Fitting a minibinder to ZapA

How do you hold on to a surface that offers both greasy side chains and exposed backbone? Hydrocarbon calls for a partner of matching shape, while backbone calls for aligned hydrogen bonds, and any polar group covered along the way must give up its water. That is the problem posed by this site on ZapA, a cell division protein from Bacillales, where helices lie beside a strand edge.

Here is the target: MANNEKNRIITTIYGQEYTIVGSEPTDHLKKVAQIVDGKMHEIGAQNRALDSGRLAVLTAVNMTHDYLLLLEKYRELESRLENS

And here is our starting binder, 73 residues long: SPEAELLRKMAIALQIAAKEMPEAAEELIQALADHAEENGDETLAKFVRQLREAIEEAEGDTLEADFDLDVDS

Co-folded model of the target and the binder:
């Protein structure tokens, strides 16, 4: 019942195959996968001794940090607009 | 929404980490939950709940990209 309209793509992220499932257009899902893949390659190039598991964790940490920084900036801007 | 885009990318990375190193990934996810609680961040708290459900329900190498968050409010 709940999964009738989901798209599925098969993609490779840092040398491993995954199936990404979501309601977004397949081109968008591919772009998300490409961005995550690119980030893993970037971090891996800076940390060549990391195995794939630790690299995935470090990538998740980096993306979490980016999200929290963006949220702080967005909340500050939104507060200014609401107070105006 | 920039927030929704970053959350989706973060969610994909966290799910990959959970498949590769479940205990390390859970430590990070718990840190996010703690941060959400400390700051009253209901959006992040909801994200953490949905992320944990996606990880528990995952079939093989499947990654969930849909998260129902109020980031457009």

The binder lays its first helix across the target's helices and pairs a short strand with the target's strand. Every mutation is in the binder, and each mutant is built on and compared with the best design so far, which we call the template. All structures and binding effects come from modeling, and none has been tested experimentally.

We begin with A25Q, in the second helix. Under this mutation, the interface is predicted to become much weaker. Neither alanine nor glutamine makes a lasting contact with ZapA, so the contacts offer no explanation. Perhaps the larger side chain disturbs the binder's own packing. We keep alanine.

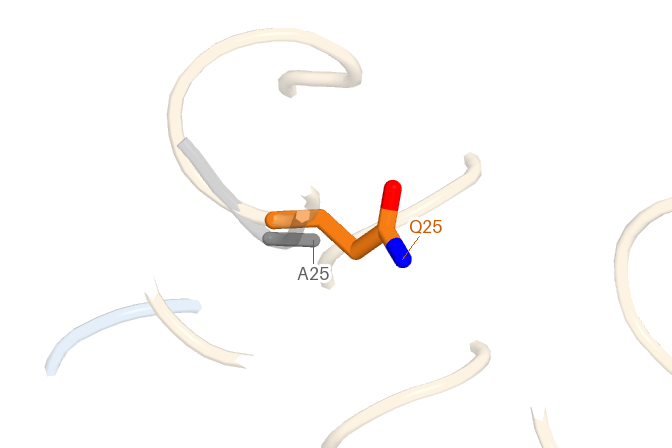
A25Q, with no target residue near enough to draw; close-ups show old side chains in gray, new ones in orange and target residues in blue. In every panel, a dashed line is a polar contact in that particular model; the text goes by what most predictions agree on, which may be fewer bonds.

In our computational screen, K9L, in the first helix, is predicted to strengthen binding. Lysine lies against the target's I35 and M63, and leucine keeps both while adding V32. The likely advantage is that this greasy patch receives a hydrocarbon side chain without having to accommodate a charge. This mutant becomes the template.

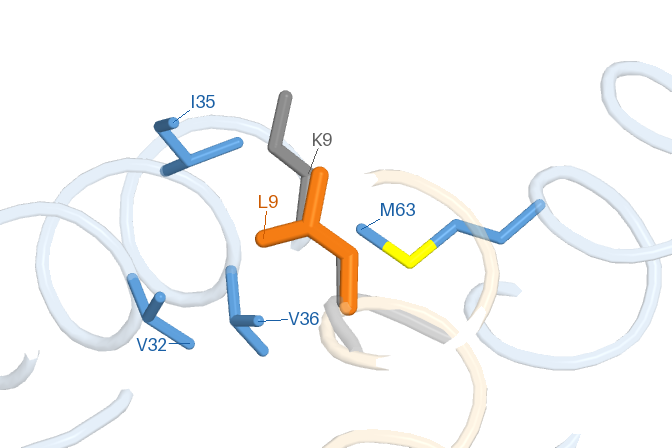
K9L with target residues V32, I35, V36 and M63.

Now we pair M10W in the first helix with L32H in the second, and engagement with the target likely fades. Methionine touches the target's M63, T64 and Y67. Tryptophan trades Y67 for A60 and forms hydrogen bonds to T64 and the A60 backbone. Histidine retains leucine's contact with T64 and also hydrogen-bonds to it. The new bonds may not repay the lost packing, though we cannot separate the mutations. Neither is kept.

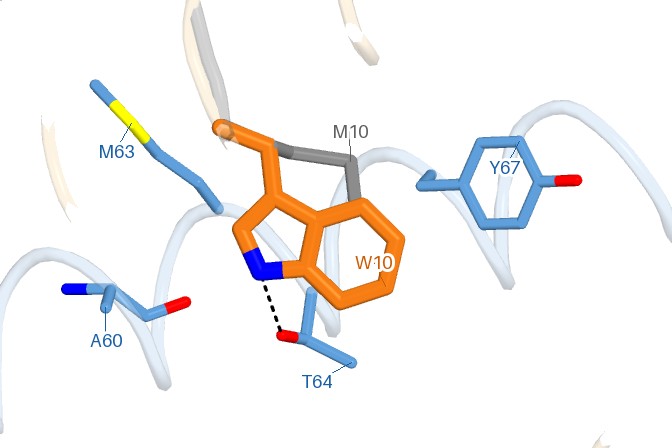
M10W with target residues A60, M63, T64 and Y67.

Next come L63I in the binder's strand and A65L just beyond it. In silico, affinity improves over the template. Both positions keep their backbone hydrogen bonds to the target's strand. Isoleucine stays on the target's Y18 but gives up I20, which the new leucine at 65 now covers. Isoleucine suits strands, and leucine offers more hydrophobic surface than alanine, so either or both could be responsible. Both join K9L in the template.

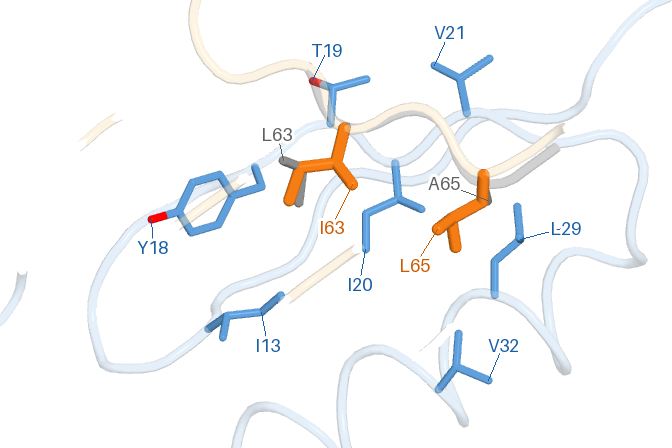
L63I and A65L with target residues including Y18, T19, I20 and V21.

Once R8L is made in the first helix, the predicted interaction is about as strong as before. Arginine forms a salt bridge with the target's E24, whereas leucine merely rests against it. That bridge may be worth little, or a new one between binder E5 and target K31 may compensate. The template stands.

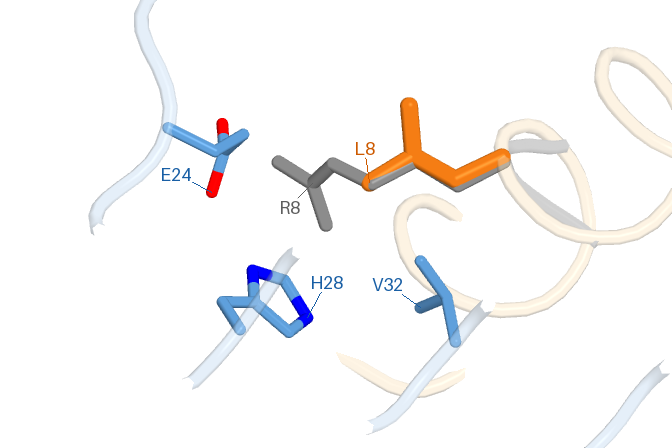
R8L with target residues E24, H28 and V32.

Under D61N and D66N, which flank the binder's strand, the modeled interface becomes neither stronger nor weaker. N61 keeps the aspartate's contacts with the target's Y18 and T19 and adds a hydrogen bond to the E17 backbone. N66 stays beside the target's K6 and bonds to the backbone of S23. These similarly shaped amides seem adequate substitutes for the acids, but we do not adopt them.

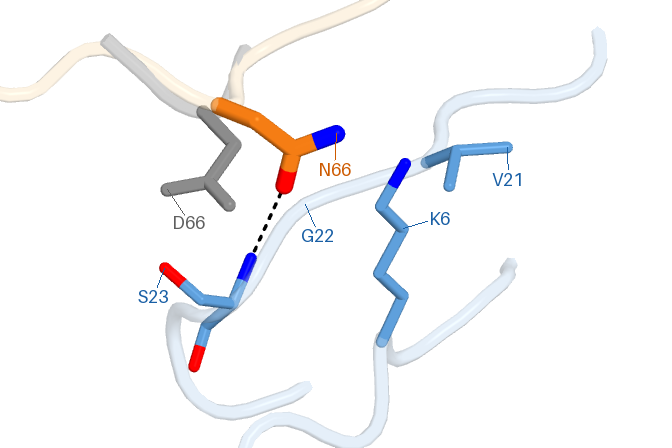
D66N with target residues K6, V21, G22 and S23.

Combining L6Q, in the first helix, with D66N is predicted to leave binding essentially unchanged. Leucine touches the target's Y67 and L70. Glutamine trades L70 for the target's D66 and hydrogen-bonds to the M63 backbone. The binder's N66 remains against K6, this time without a bond to S23. Gains and losses may balance, and the template stays.

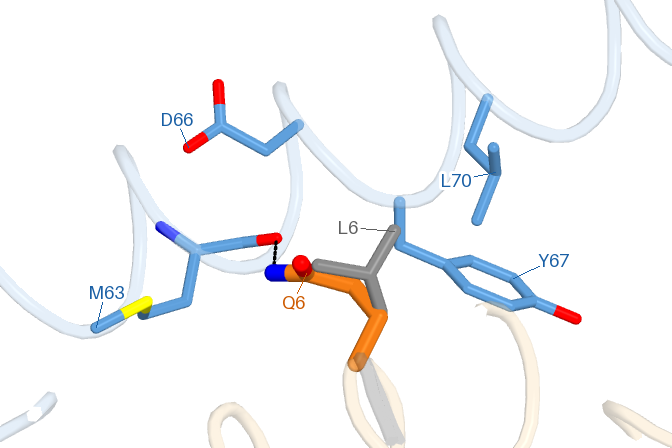
L6Q with target residues M63, D66, Y67 and L70.

With L44M in the third helix and E64T in the strand, engagement likely remains steady. Methionine takes over leucine's contact with the target's Y67, a conservative exchange. Threonine loses the glutamate's salt bridge to target K6 and only grazes V21, suggesting that this bridge is dispensable. Neither goes forward.

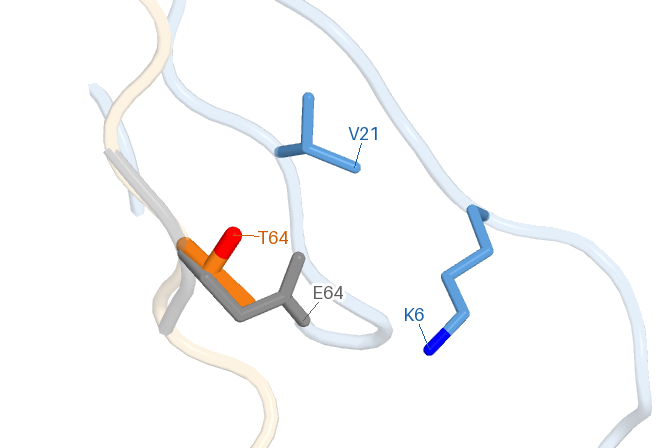
E64T with target residues K6 and V21.

Take M21E, in the loop after the first helix, together with L44W. Computed affinity declines relative to the template. Methionine lies against the target's G53, R54 and V57, while glutamate loses R54 and brings its negative charge close to D51. Tryptophan, like leucine, contacts the target's Y67. Repulsion is a plausible cause, but the bulky ring could also contribute. We drop both.

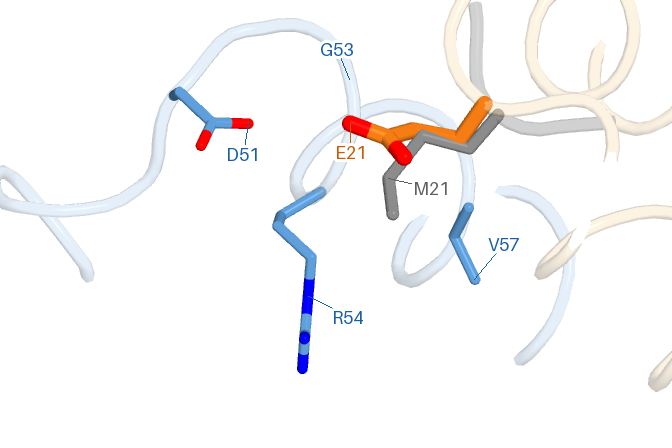
M21E with target residues D51, G53, R54 and V57.

Once D61N is made alone, the modeled interaction is preserved. Asparagine again adds a hydrogen bond to the target's E17 backbone while keeping the Y18 contact and the backbone pairing with T19. An extra bond need not help, presumably because water already serves those groups well. Aspartate stays.

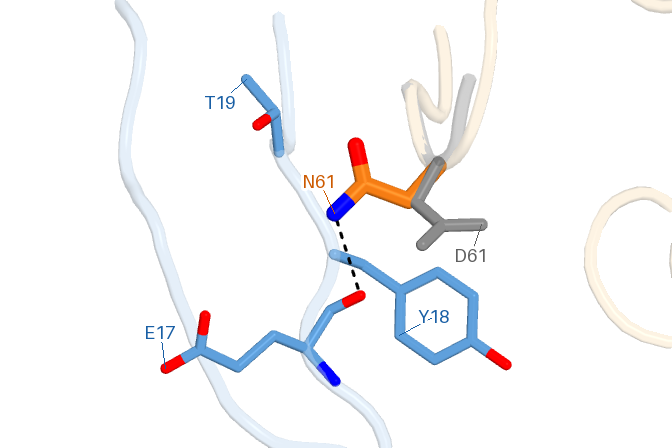
D61N with target residues E17, Y18 and T19.

Under L6Q alone, the interface is expected to be about as strong as the template's. Glutamine leaves the target's L70, holds on to Y67 and bonds to the M63 backbone. This position apparently accepts a polar side chain that finds a partner. We retain leucine.

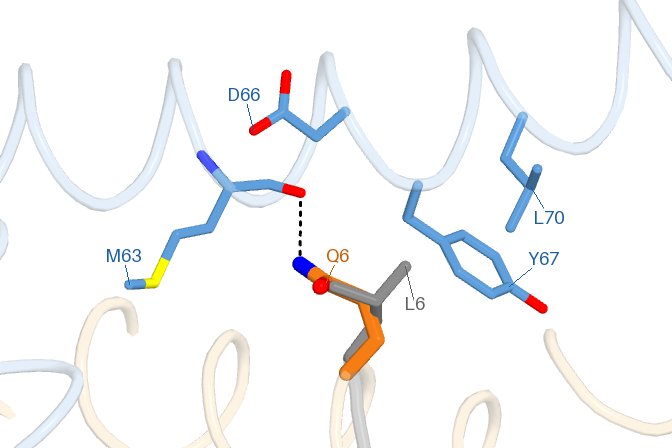
L6Q with target residues M63, D66, Y67 and L70.

Our screen predicts that E3M, early in the first helix, together with E64L leaves binding about the same. Methionine gives up a hydrogen bond to the target's Y67 but spreads across Y67, L70, L71 and Y74. Leucine exchanges the salt bridge to target K6 for packing against V21. The added hydrophobic contact may simply offset the lost polar interactions. The template is unchanged.

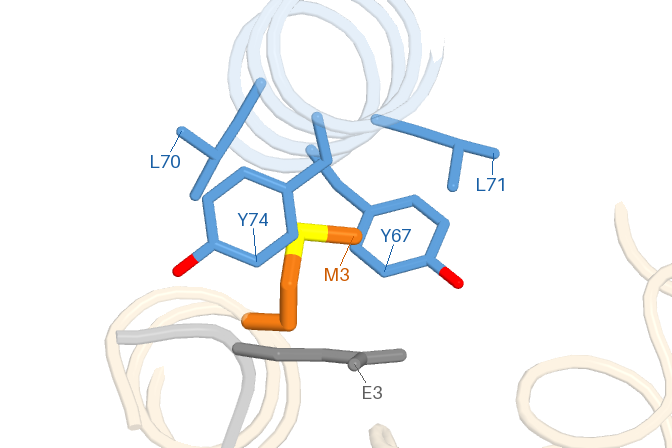
E3M with target residues Y67, L70, L71 and Y74.

With M10H, engagement likely fades sharply. Histidine still touches the target's M63 and T64, and hydrogen-bonds to T64, but it loses Y67, as tryptophan did. Here we have a single mutation, so the effect traces to position 10. A rigid, polar ring seems a poor substitute for a flexible, nonpolar chain reaching to that tyrosine. Methionine stays.

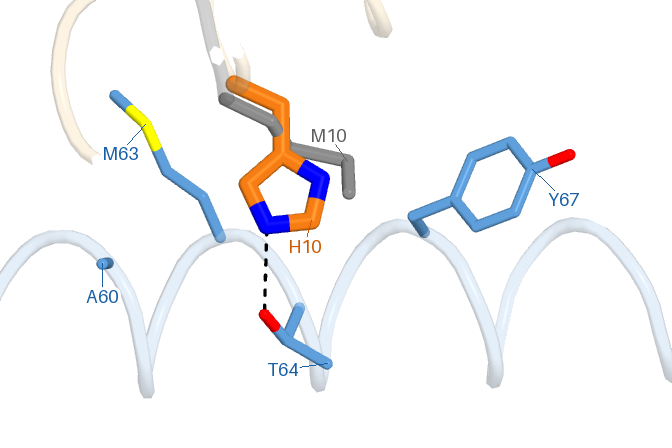
M10H with target residues A60, M63, T64 and Y67.

In silico, T62E in the strand gives an affinity on par with the template. Threonine only brushes the target's T19 and V21, whereas glutamate forms a salt bridge with the target's R8. Such a pair may gain little over its interactions with water, and we leave it out.

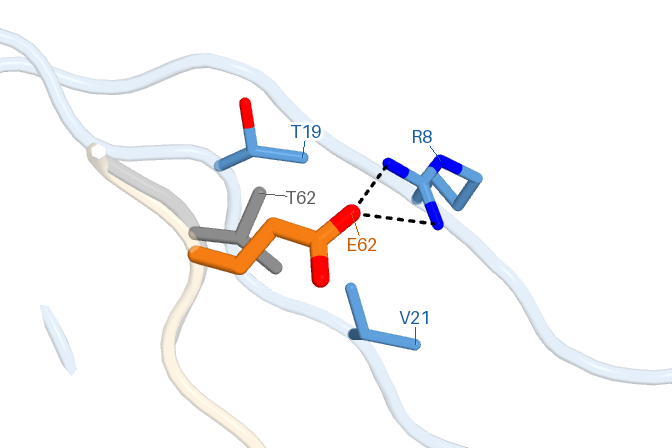
T62E with target residues R8, T19 and V21.

Once E20Q, at the end of the first helix, and E64K are made, the predicted interaction holds level. Glutamine keeps glutamate's contact with the target's G53 and adds hydrogen bonds to S52 and the G53 backbone. Lysine forfeits the bridge to target K6 and scarcely reaches V21. Even reversing the charge at 64 appears tolerable in this pairing. Neither is retained.

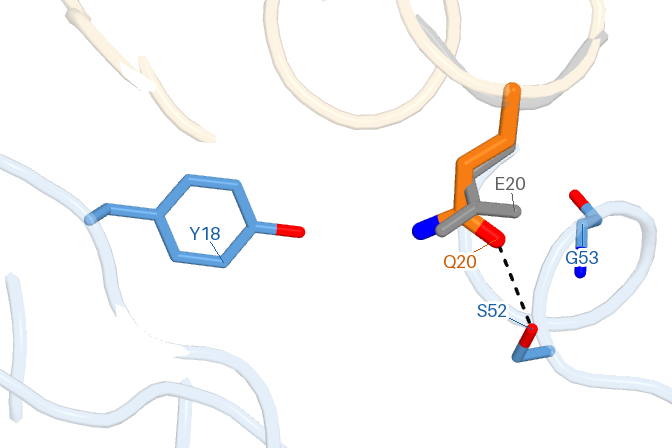
E20Q with target residues Y18, S52 and G53.

Under M10S and D61G, the modeled interface becomes weaker. Serine bonds to the backbone of the target's M63 but abandons methionine's packing against M63, T64 and Y67. Glycine preserves the backbone pairing with target T19 while losing Y18. The pattern fits the other replacements at position 10, though glycine's lost contact and added flexibility could share the blame. We discard both.

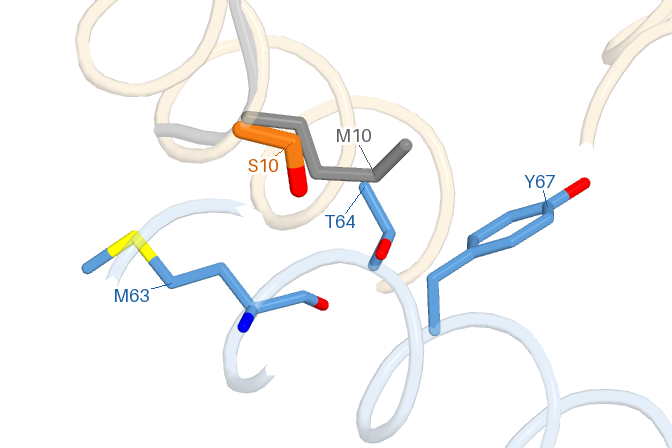
M10S with target residues M63, T64 and Y67.

In our screen, L28W in the second helix is predicted to leave binding much as it is. Leucine touches the target's A60 and V61. Tryptophan keeps V61 and shifts from A60 to T64, with which it hydrogen-bonds. Meanwhile, binder M21 and A24 lose contact with target V57, so the larger ring may cost as much as it adds. We keep leucine.

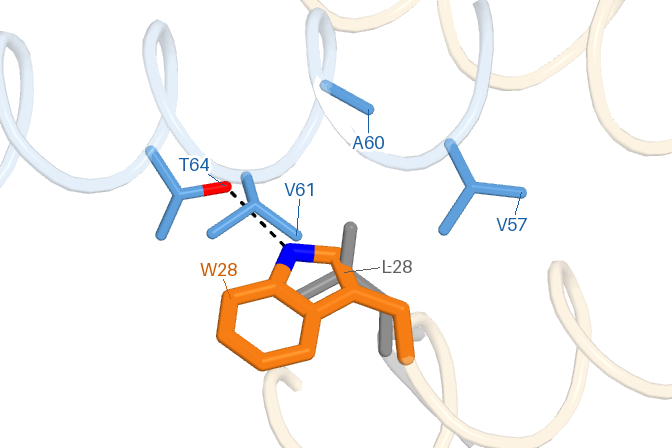
L28W with target residues V57, A60, V61 and T64.

The best design therefore carries K9L, L63I and A65L. It is predicted to bind better than the start, and its modeled interface is a confident one.

Here is its sequence: SPEAELLRLMAIALQIAAKEMPEAAEELIQALADHAEENGDETLAKFVRQLREAIEEAEGDTIELDFDLDVDS

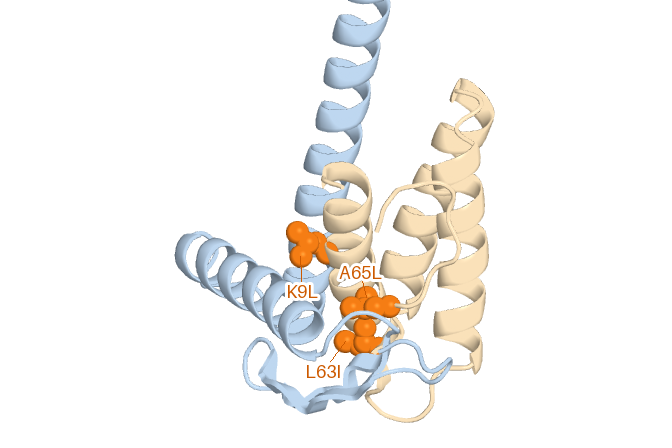
The final complex, with ZapA in pale blue, the binder in pale orange and side chains that differ from the start as orange spheres.

So what does ZapA want? The predictions favor a nonpolar face on the binder's first helix, with leucine at 9 against the target's V32, I35, V36 and M63, and methionine at 10 reaching across M63, T64 and Y67. Binder I12, A13, L14, I16 and A17 complete that face, although they go untested here. Along the strand, the predictions favor backbone pairing with the target's T19 and V21, supported by isoleucine at 63 and leucine at 65, taken together, covering its Y18 and I20.

The models tolerate the changes tried at binder positions 6, 8, 28, 62, 64 and 66, where new hydrogen bonds or salt bridges bring no clear gain. They argue against replacing M10 with a side chain that loses the target's Y67 and, more tentatively, against an acid at 21 near the target's D51. They also favor alanine over glutamine at 25, a reminder that a residue can matter without touching the target.